The target is the metal-sulfur cluster assembly factor from an Alphaproteobacteria bacterium.

Target sequence: MTLRDRISALFTSAAPVSPLYEAEGLAGEVLRALGRVIDPELELDIVSLGLVRGLAVQDGVVELRMTLTTPGCPVADQLIGEATEVLEALGYEARLTLELDPPWTPGHISEEGRRRLGAPRG

Starting minibinder sequence: GPPPPYDYNGYSPAELRRRQRAAHLEVIRELVARGHDAERLLAALREAERSGDHAAIWRLQIRYLQ

Predicted complex (target, then binder):
């Protein structure tokens, strides 16, 4: 493994742009907006489902790295479209990249999402 | 002409279906390891595939984790 490879791994959040750190305010705003996109089959938002693998906000563009519970199904297409529309409604150019590896599992659901799904029956 | 569906990392529809089934089988394997009935879970998978309700397996795992 070369030194360049090790340095590149340290800068996965991109050095001239620190999307996650600098965009905690902007990233937080975008994530909150994405929390309005609900998977109709699991009844949980895509952020709580763990479908957002990465987010970068730069120069009016949002780069969204997203995975899916069921790639290739009509619900998946709908969710991609809704996520794109949410970002565009905020005034950004949306650049969505699908990351299908590793596959999503219910283990990716956030702790908050588990609480919402695991709430006691009335 | 009609727009194509989203590009799914270049995977063919058959590859996507195979990946989905593998993911569902992994869930079923985990549930069986927790003591759930394999025959019933596999029947649920077949029904989900027949009906197009692919979230059914996810809902089973979520429900059984409660």
């Amino acid at each position: 493994m070369t030194l360049r490879d090790r340095i590149s791994a340290l800068f996965t959040s991109a050095a001239p742009v620190s999307p996650l750190y600098e965009a905690e305010g902007l990233a937080g705003e975008v994530l909150r907006a994405l929390g309005r996109v609900i998977d109709p089959e699991l009844e949980l938002d895509i952020v709580s489902l763990g479908l957002v693998r990465g987010l970068a906000v730069q120069d009016g563009v949002v780069e969204l790295r997203m995975t899916l519970t069921t790639p290739g199904c009509p619900v998946a297409d709908q969710l991609i479209g809704e996520a794109t529309e949410v970002l565009e409604a905020l005034g950004y150019e949306a650049r969505l990249t699908l990351e299908l590896d590793p596959p999503w599992t219910p283990g990716h659901i956030s702790e908050e999402g588990r609480r919402r799904l695991g709430a006691p029956r009335g | 002409g009609p727009p194509p569906p989203y590009d799914y990392n270049g995977y063919s529809p058959a590859e996507l279906r195979r990946r989905q089934r593998a993911a569902h089988l992994e869930v079923i394997r985990e549930l069986v390891a927790r003591g759930h009935d394999a025959e019933r879970l596999l029947a649920a998978l077949r029904e989900a595939e027949r009906s197009g309700d692919h979230a059914a397996i996810w809902r089973l795992q979520i429900r059984y984790l409660q």

All structures and binding effects described here were computed, and none is an experimental measurement.

## Candidate 1: L16→H

The binder's L16, in helix 1, packed against P71 in a target loop. Carrying L16→H, the binder was predicted to be much weaker than the starting design. No reliable pose emerged. A polar imidazole was probably a poor replacement for leucine against the nonpolar proline ring.

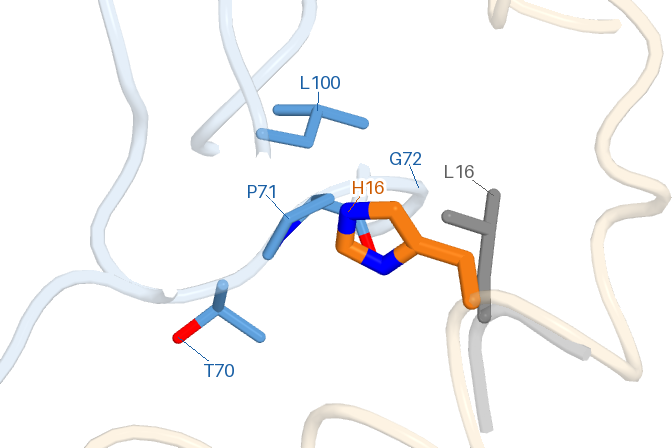
L16→H overlaid on the earlier pose near target T70, P71, G72 and L100, with the old side chain gray, the new one orange and the target's residues blue. Here and below, any dashes link polar atoms that lie close in one sampled model; only those that persist from model to model count as bonds in the text.

## Candidate 2: Y6→L and R19→Q

The binder's loop residue Y6 rested on target I80, while R19 in helix 1 formed a salt bridge with target D101 and a hydrogen bond to the L100 backbone. The predicted outcome, relative to the start, was a large loss. The complex could not be modelled with confidence. Glutamine cannot form a salt bridge, a plausible cost, but the substitutions were not separated.

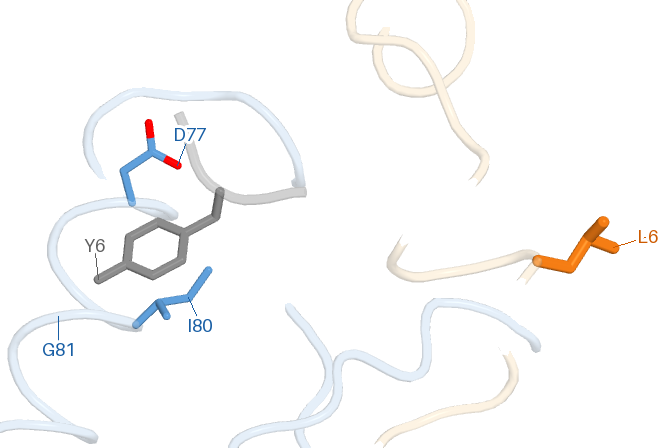
Y6→L overlaid on the earlier pose beside target D77, I80 and G81.

## Candidate 3: Y8→F, E30→R and H54→Y

In the binder's loop, Y8 lay against target L68, P71, G72, I80, L98 and L100 and hydrogen-bonded to D77. E30 in helix 1 had no lasting target contact, and H54 in helix 3 touched target T70 and C73. The model suggested that the trio left affinity lower than before. The pose was uncertain, and no single substitution could be blamed.

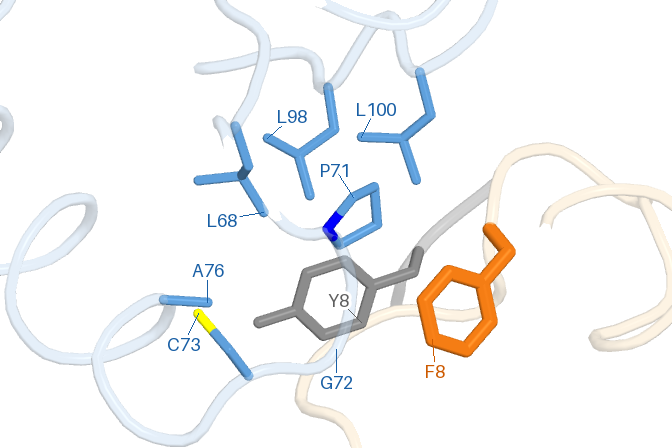
Y8→F among target L68, P71, G72, L98 and L100.

## Candidate 4: Y11→R

The binder's loop residue Y11 packed on target L100 and hydrogen-bonded to D101. The computed effect of Y11→R, judged against the start, was neutral. Arginine still leaned on L100 and formed a salt bridge with D101, but binder N9 lost its packing and backbone hydrogen bond with L100. These changes may have cancelled, and the starting design stayed in place.

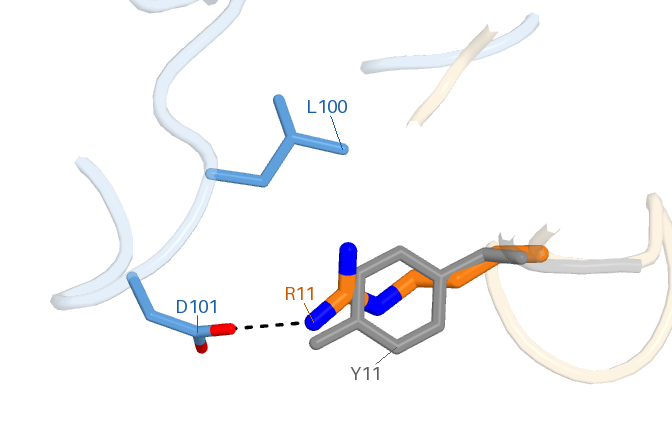
Y11→R beside target L100 and D101.

## Candidate 5: H54→Y

This candidate changed only the binder's H54, which lay against target T70 and C73. With H54→Y, the binder was predicted to be stronger than the start, and it became the best design so far.

Tyrosine kept only the T70 contact, but the pose shifted. Binder V27 gained packing on target T105, I62 on L42 and L65 on P106, while R19 lost its backbone hydrogen bond and Q61 left P106. The larger ring probably helped by reseating the helices.

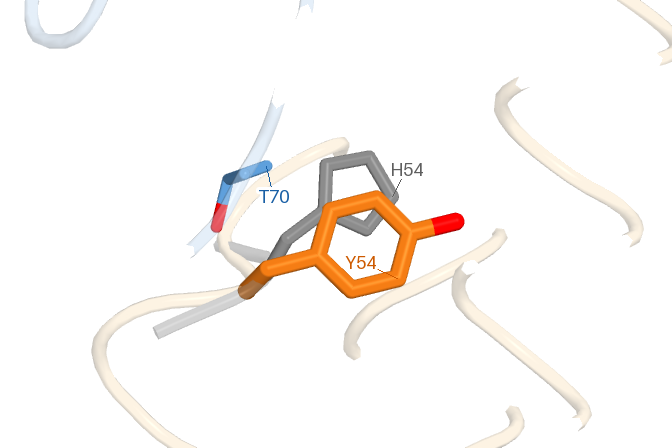
H54→Y beside target T70, with the old binder overlaid on the new pose.

## Candidate 6: Y8→F

In the Y54 design, binder Y8 packed on target L68, P71, G72, L98 and L100, with a hydrogen bond to D77. The modelled outcome for Y8→F, compared with the best design so far, was a heavy loss. No dependable pose was found. Phenylalanine lacks only the hydroxyl, suggesting that the bond to D77 mattered in this background.

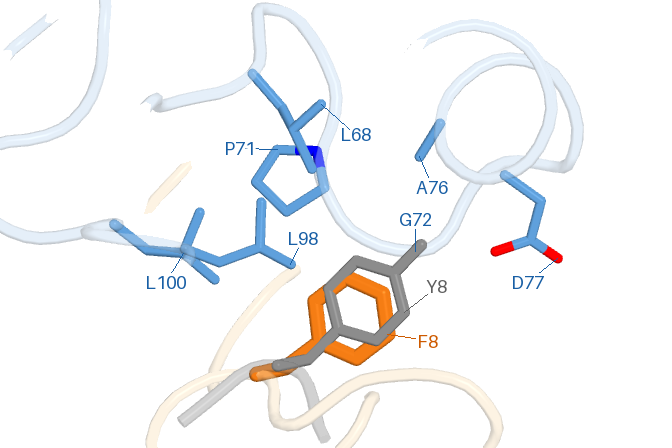
Y8→F with target L68, P71, D77, L98 and L100 around it.

## Candidate 7: E30→R

The binder's E30 now touched target F11. The model suggested that E30→R left affinity far lower than before. It could not place the binder confidently. Reversing the charge may have disturbed helix 1 or brought repulsion from target R114, though the contacts established neither.

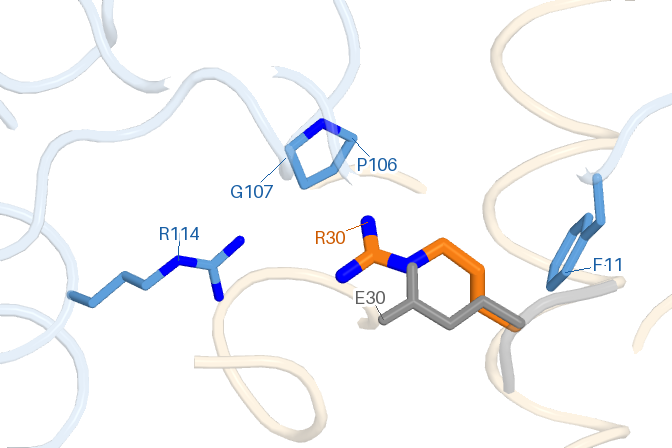
E30→R overlaid on the earlier pose near target F11, P106, G107 and R114.

## Candidate 8: I57→V

The binder's I57, in helix 3, made no persistent contact with the target. The predicted effect of I57→V was an improvement on the best design so far, and V57 was carried forward. Valine also stayed clear of the target, so the contacts did not explain the gain. Removing a methyl group may have eased the binder's internal packing.

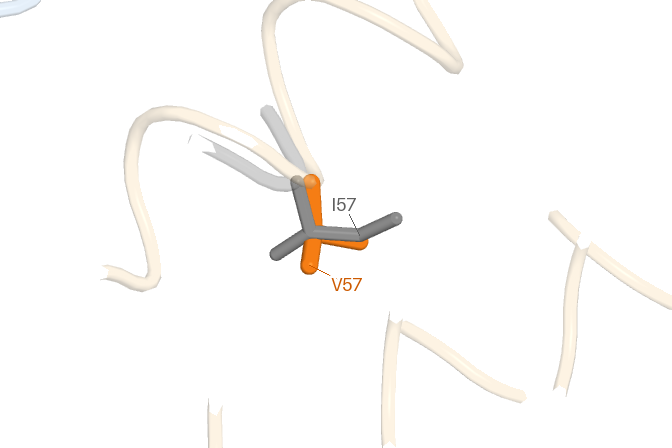
I57→V, with no target residue close enough to be drawn.

## Candidate 9: Y6→L and Y8→F

Binder Y6 now packed on target I80 and L98, while Y8 retained its nonpolar contacts and hydrogen bond to D77. Carrying this pair, the binder was expected to be weaker than the best design so far.

L6 reached only I80. F8 preserved the packing but lost the hydrogen bond, and binder W58 parted from target T105. The smaller side chains apparently gave up interactions without replacing them.

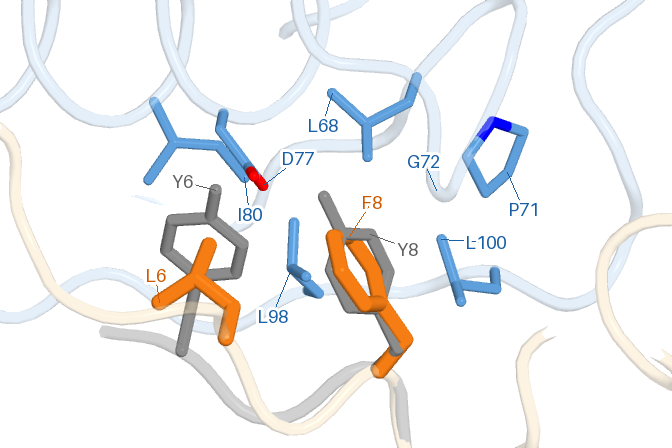
Y6→L and Y8→F near target L68, P71, D77, I80, L98 and L100.

## Candidate 10: Y6→L, Y8→F and Y64→L

The same substitutions at binder Y6 and Y8, which faced target I80, L98 and their neighbours, were joined by Y64→L, at a helix 3 position with no stable target contact. The computed outcome was a gain over the best design so far, and all three were kept.

L6 now packed on target A76, D77 and I80, and F8 on L68, P71, A76, L98 and L100. Binder N9 gained a hydrogen bond to the L100 backbone and V27 moved from target T105 to P106, while A23 lost its packing on P103 and W58 on T105.

Only Y64→L distinguished this candidate from the previous one, so it made the difference in this combination. Since L64 had no steady target contact either, it probably acted indirectly, letting the loop settle without the bond to D77.

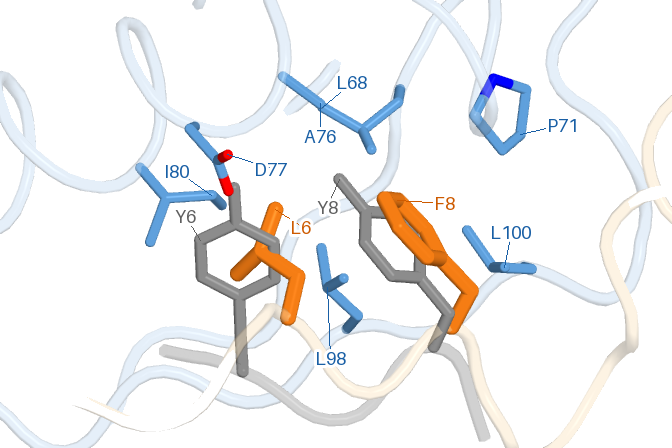
Y6→L and Y8→F against target L68, P71, A76, D77, I80, L98 and L100.

## Candidate 11: R19→I and Y54→H

Binder R19 was bonded to target D101 and the L100 backbone, and Y54 packed on T70. The model suggested that the pair left affinity much lower than before.

I19 only grazed target L100 and P103, while H54 still met T70. Binder N9 and Y11 lost hydrogen bonds to L100 and D101, respectively, although I62 gained packing on L117. Losing the salt bridge probably loosened this polar network, but undoing H54→Y could also have contributed.

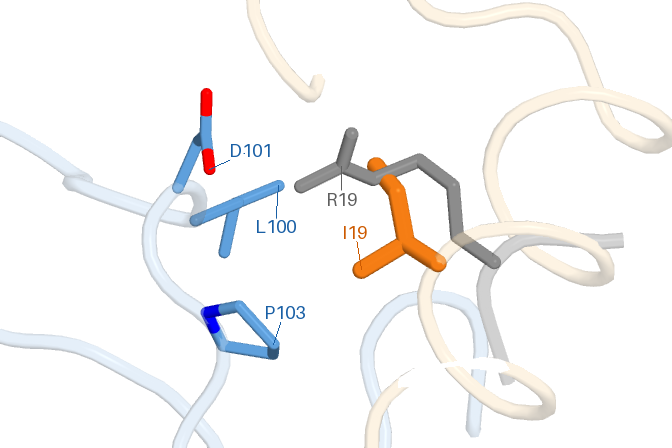
R19→I near target L100, D101 and P103.

## Candidate 12: Q20→H and W58→L

Binder Q20 in helix 1 and W58 in helix 3 both hydrogen-bonded to the target's T69 backbone. Q20 also packed on T70, while W58 hydrogen-bonded to T70 and lay against W104 and P106. The predicted effect, against the best design so far, was a steep reduction. No trustworthy pose resulted. Leucine has neither tryptophan's broad ring nor its hydrogen-bond donor, a likely cost, though Q20→H may have shared the blame.

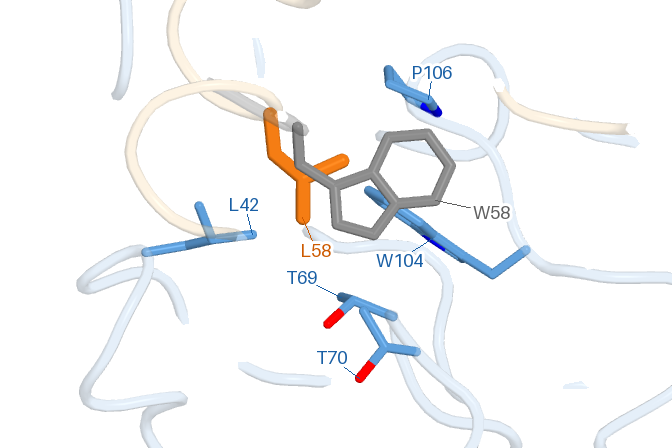
W58→L near target L42, T69, T70, W104 and P106.

## Candidate 13: L16→I, R19→A and Q20→S

Along the binder's helix 1, L16 touched target P71, R19 held L100 and D101, and Q20 engaged T69 and T70. With all three replaced, the binder was predicted to be far weaker than the best design so far.

I16 packed on P71 and L100, but A19 and S20 scarcely reached the target. Binder F8 lost P71 and N9 lost its hold on L100, despite new contacts from Y11 to the L100 backbone and A23 to P103. The short side chains probably could not span the gap to their polar partners.

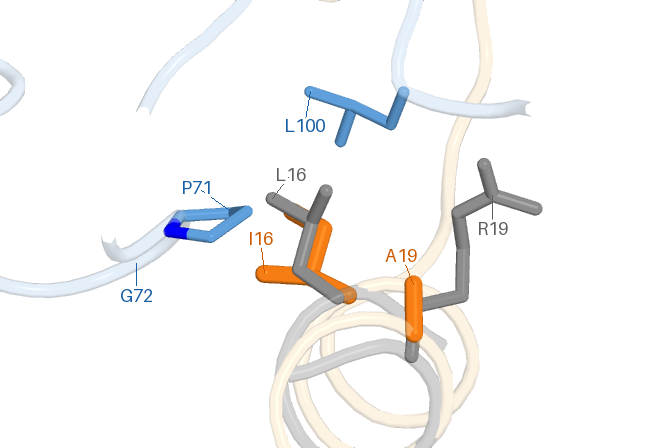
L16→I and R19→A near target P71, G72 and L100, with the old binder overlaid on the new pose.

## Candidate 14: L6→Q, F8→M and L16→F

Binder L6 rested on target A76, D77 and I80, F8 filled the patch around L68, L98 and L100, and L16 met P71. The modelled outcome, compared with the best design so far, was a severe loss. The binder's placement was unreliable. Added polarity at position 6, a missing ring at 8 or extra bulk at 16 could each have spoiled the fit.

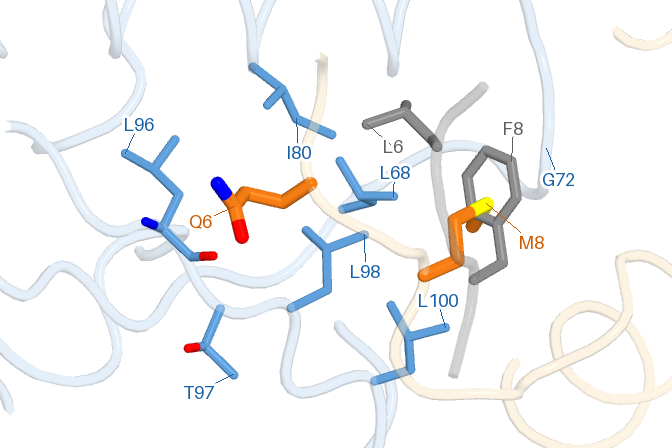
L6→Q and F8→M near target L68, G72, I80, L98 and L100.

## Candidate 15: R59→L and Q66→M

Binder R59 in helix 3 hydrogen-bonded to the backbone of target E41, and the terminal Q66 to that of R114. The model suggested that these substitutions left affinity about where it was, and they were not kept. L59 packed on target L42, and M66 on R114 and L117. Nonpolar contact seemed to compensate for the lost hydrogen bonds.

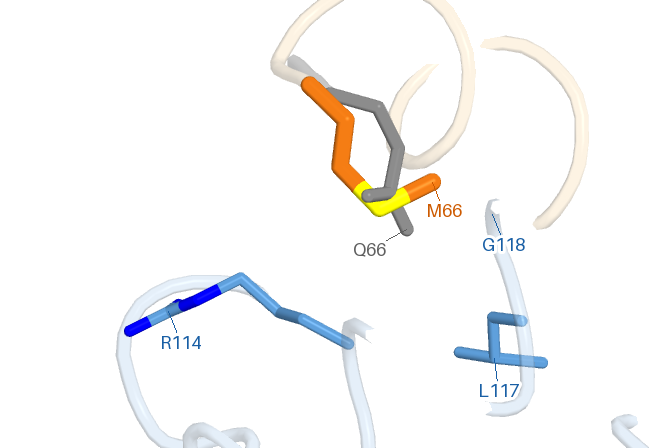
Q66→M beside target R114, L117 and G118.

## Candidate 16: A23→S and E26→D

In the binder's helix 1, A23 just brushed target P103, and E26 had no sustained target contact. The computed effect of the pair was an improvement on the best design so far, and both were carried forward. S23 still only brushed P103, and D26 made no steady contact. The contacts offered no explanation, and neither substitution could be credited alone.

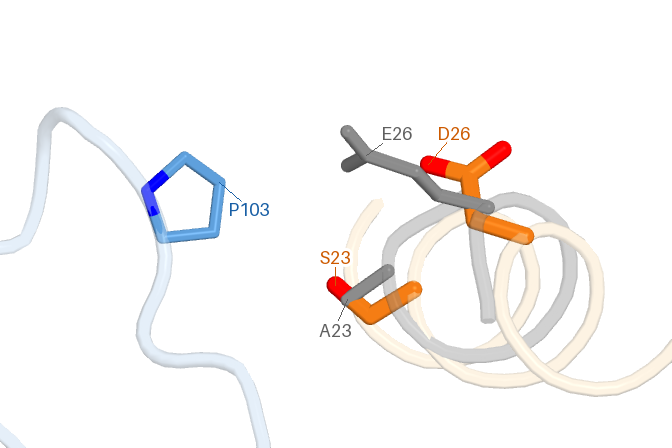
A23→S and E26→D near target P103.

## Candidate 17: N9→V and I62→L

The binder's loop residue N9 hydrogen-bonded to the backbone of target L98 and L100 and packed on L100. I62 in helix 3 sat against target L42, P106 and I109. Carrying this pair, the binder was expected to be much weaker than the best design so far. No convincing pose was obtained. Valine lacks asparagine's hydrogen-bonding amide, though leucine's different branching at position 62 may also have hurt.

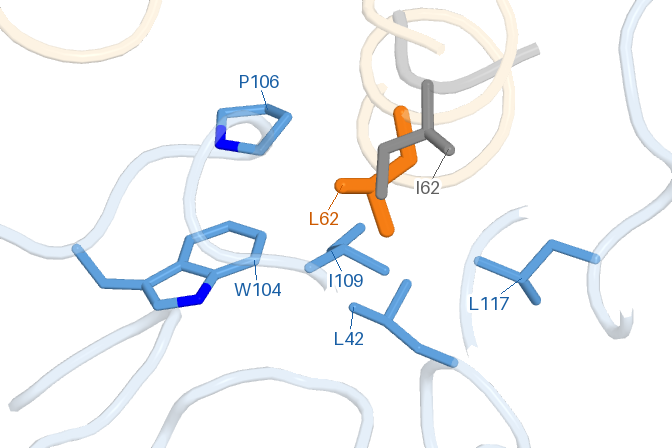
I62→L overlaid on the earlier pose among target L42, W104, P106, I109 and L117.

## Candidate 18: L16→V

Binder L16 still packed on target P71. The predicted outcome for L16→V, relative to the best design so far, was a large loss. Valine kept the P71 contact, but binder F8 lost target L68, and N9 lost its packing and hydrogen bond with L100. Every candidate that replaced L16 fared badly, suggesting that leucine's particular shape helped position the neighbouring loop.

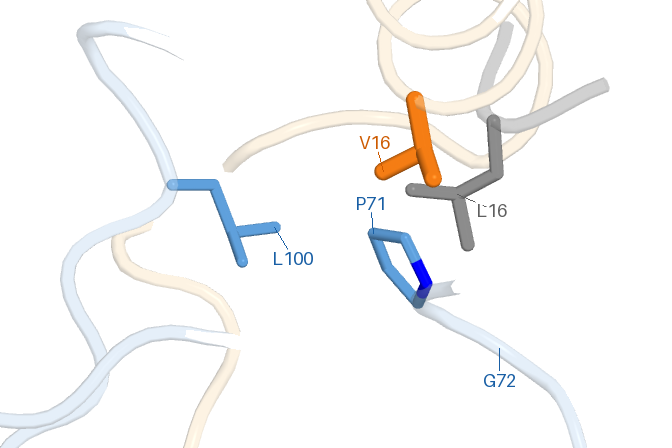
L16→V near target P71, G72 and L100.

## What the predictions favor

The best design overall was candidate 16, carrying Y6→L, Y8→F, A23→S, E26→D, H54→Y, I57→V and Y64→L. It had a confidently modelled interface and was predicted to bind far better than the start.

Final sequence: GPPPPLDFNGYSPAELRRRQRASHLDVIRELVARGHDAERLLAALREAERSGDYAAVWRLQIRLLQ

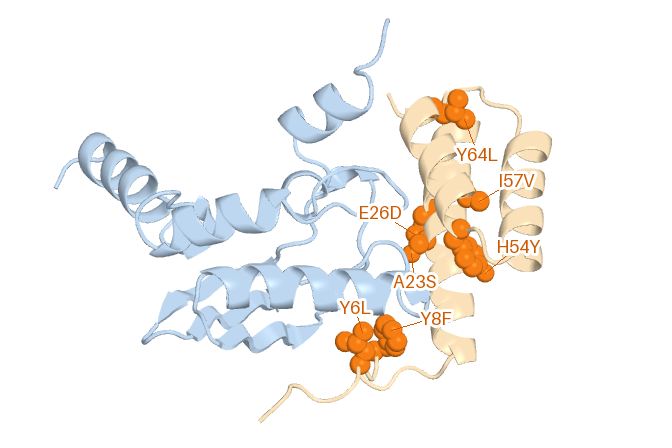
The final complex, with the target pale blue, the binder pale orange and side chains that differ from the start as orange spheres.

In the binder's loop, the predictions favored an aromatic ring at position 8 against target L68, P71, L98 and L100, with L6 covering I80. Phenylalanine at 8 came out ahead only together with L6 and L64. Beside them, N9 supplied an amide for the target backbone, and position 11 accepted tyrosine or arginine facing L100 and D101.

On the binder's helices, the predictions favored leucine at 16 against target P71, and long polar side chains at 19 and 20: arginine for D101 and glutamine for the T69 backbone. They also favored tyrosine at 54 on T70, tryptophan at 58 between T69, T70, W104 and P106, and nonpolar V27, I62 and L65 around P106. Positions 59 and 66 tolerated a joint switch to nonpolar residues, and changes with little direct contact, such as I57→V, could still help.

The predictions argued against replacing L16, reversing the charge at E30, or removing the Y8 hydroxyl on its own. They also disfavored stripping the hydrogen-bonding groups from binder N9, R19 and W58 or shortening Q20, although those changes were only tried in combinations.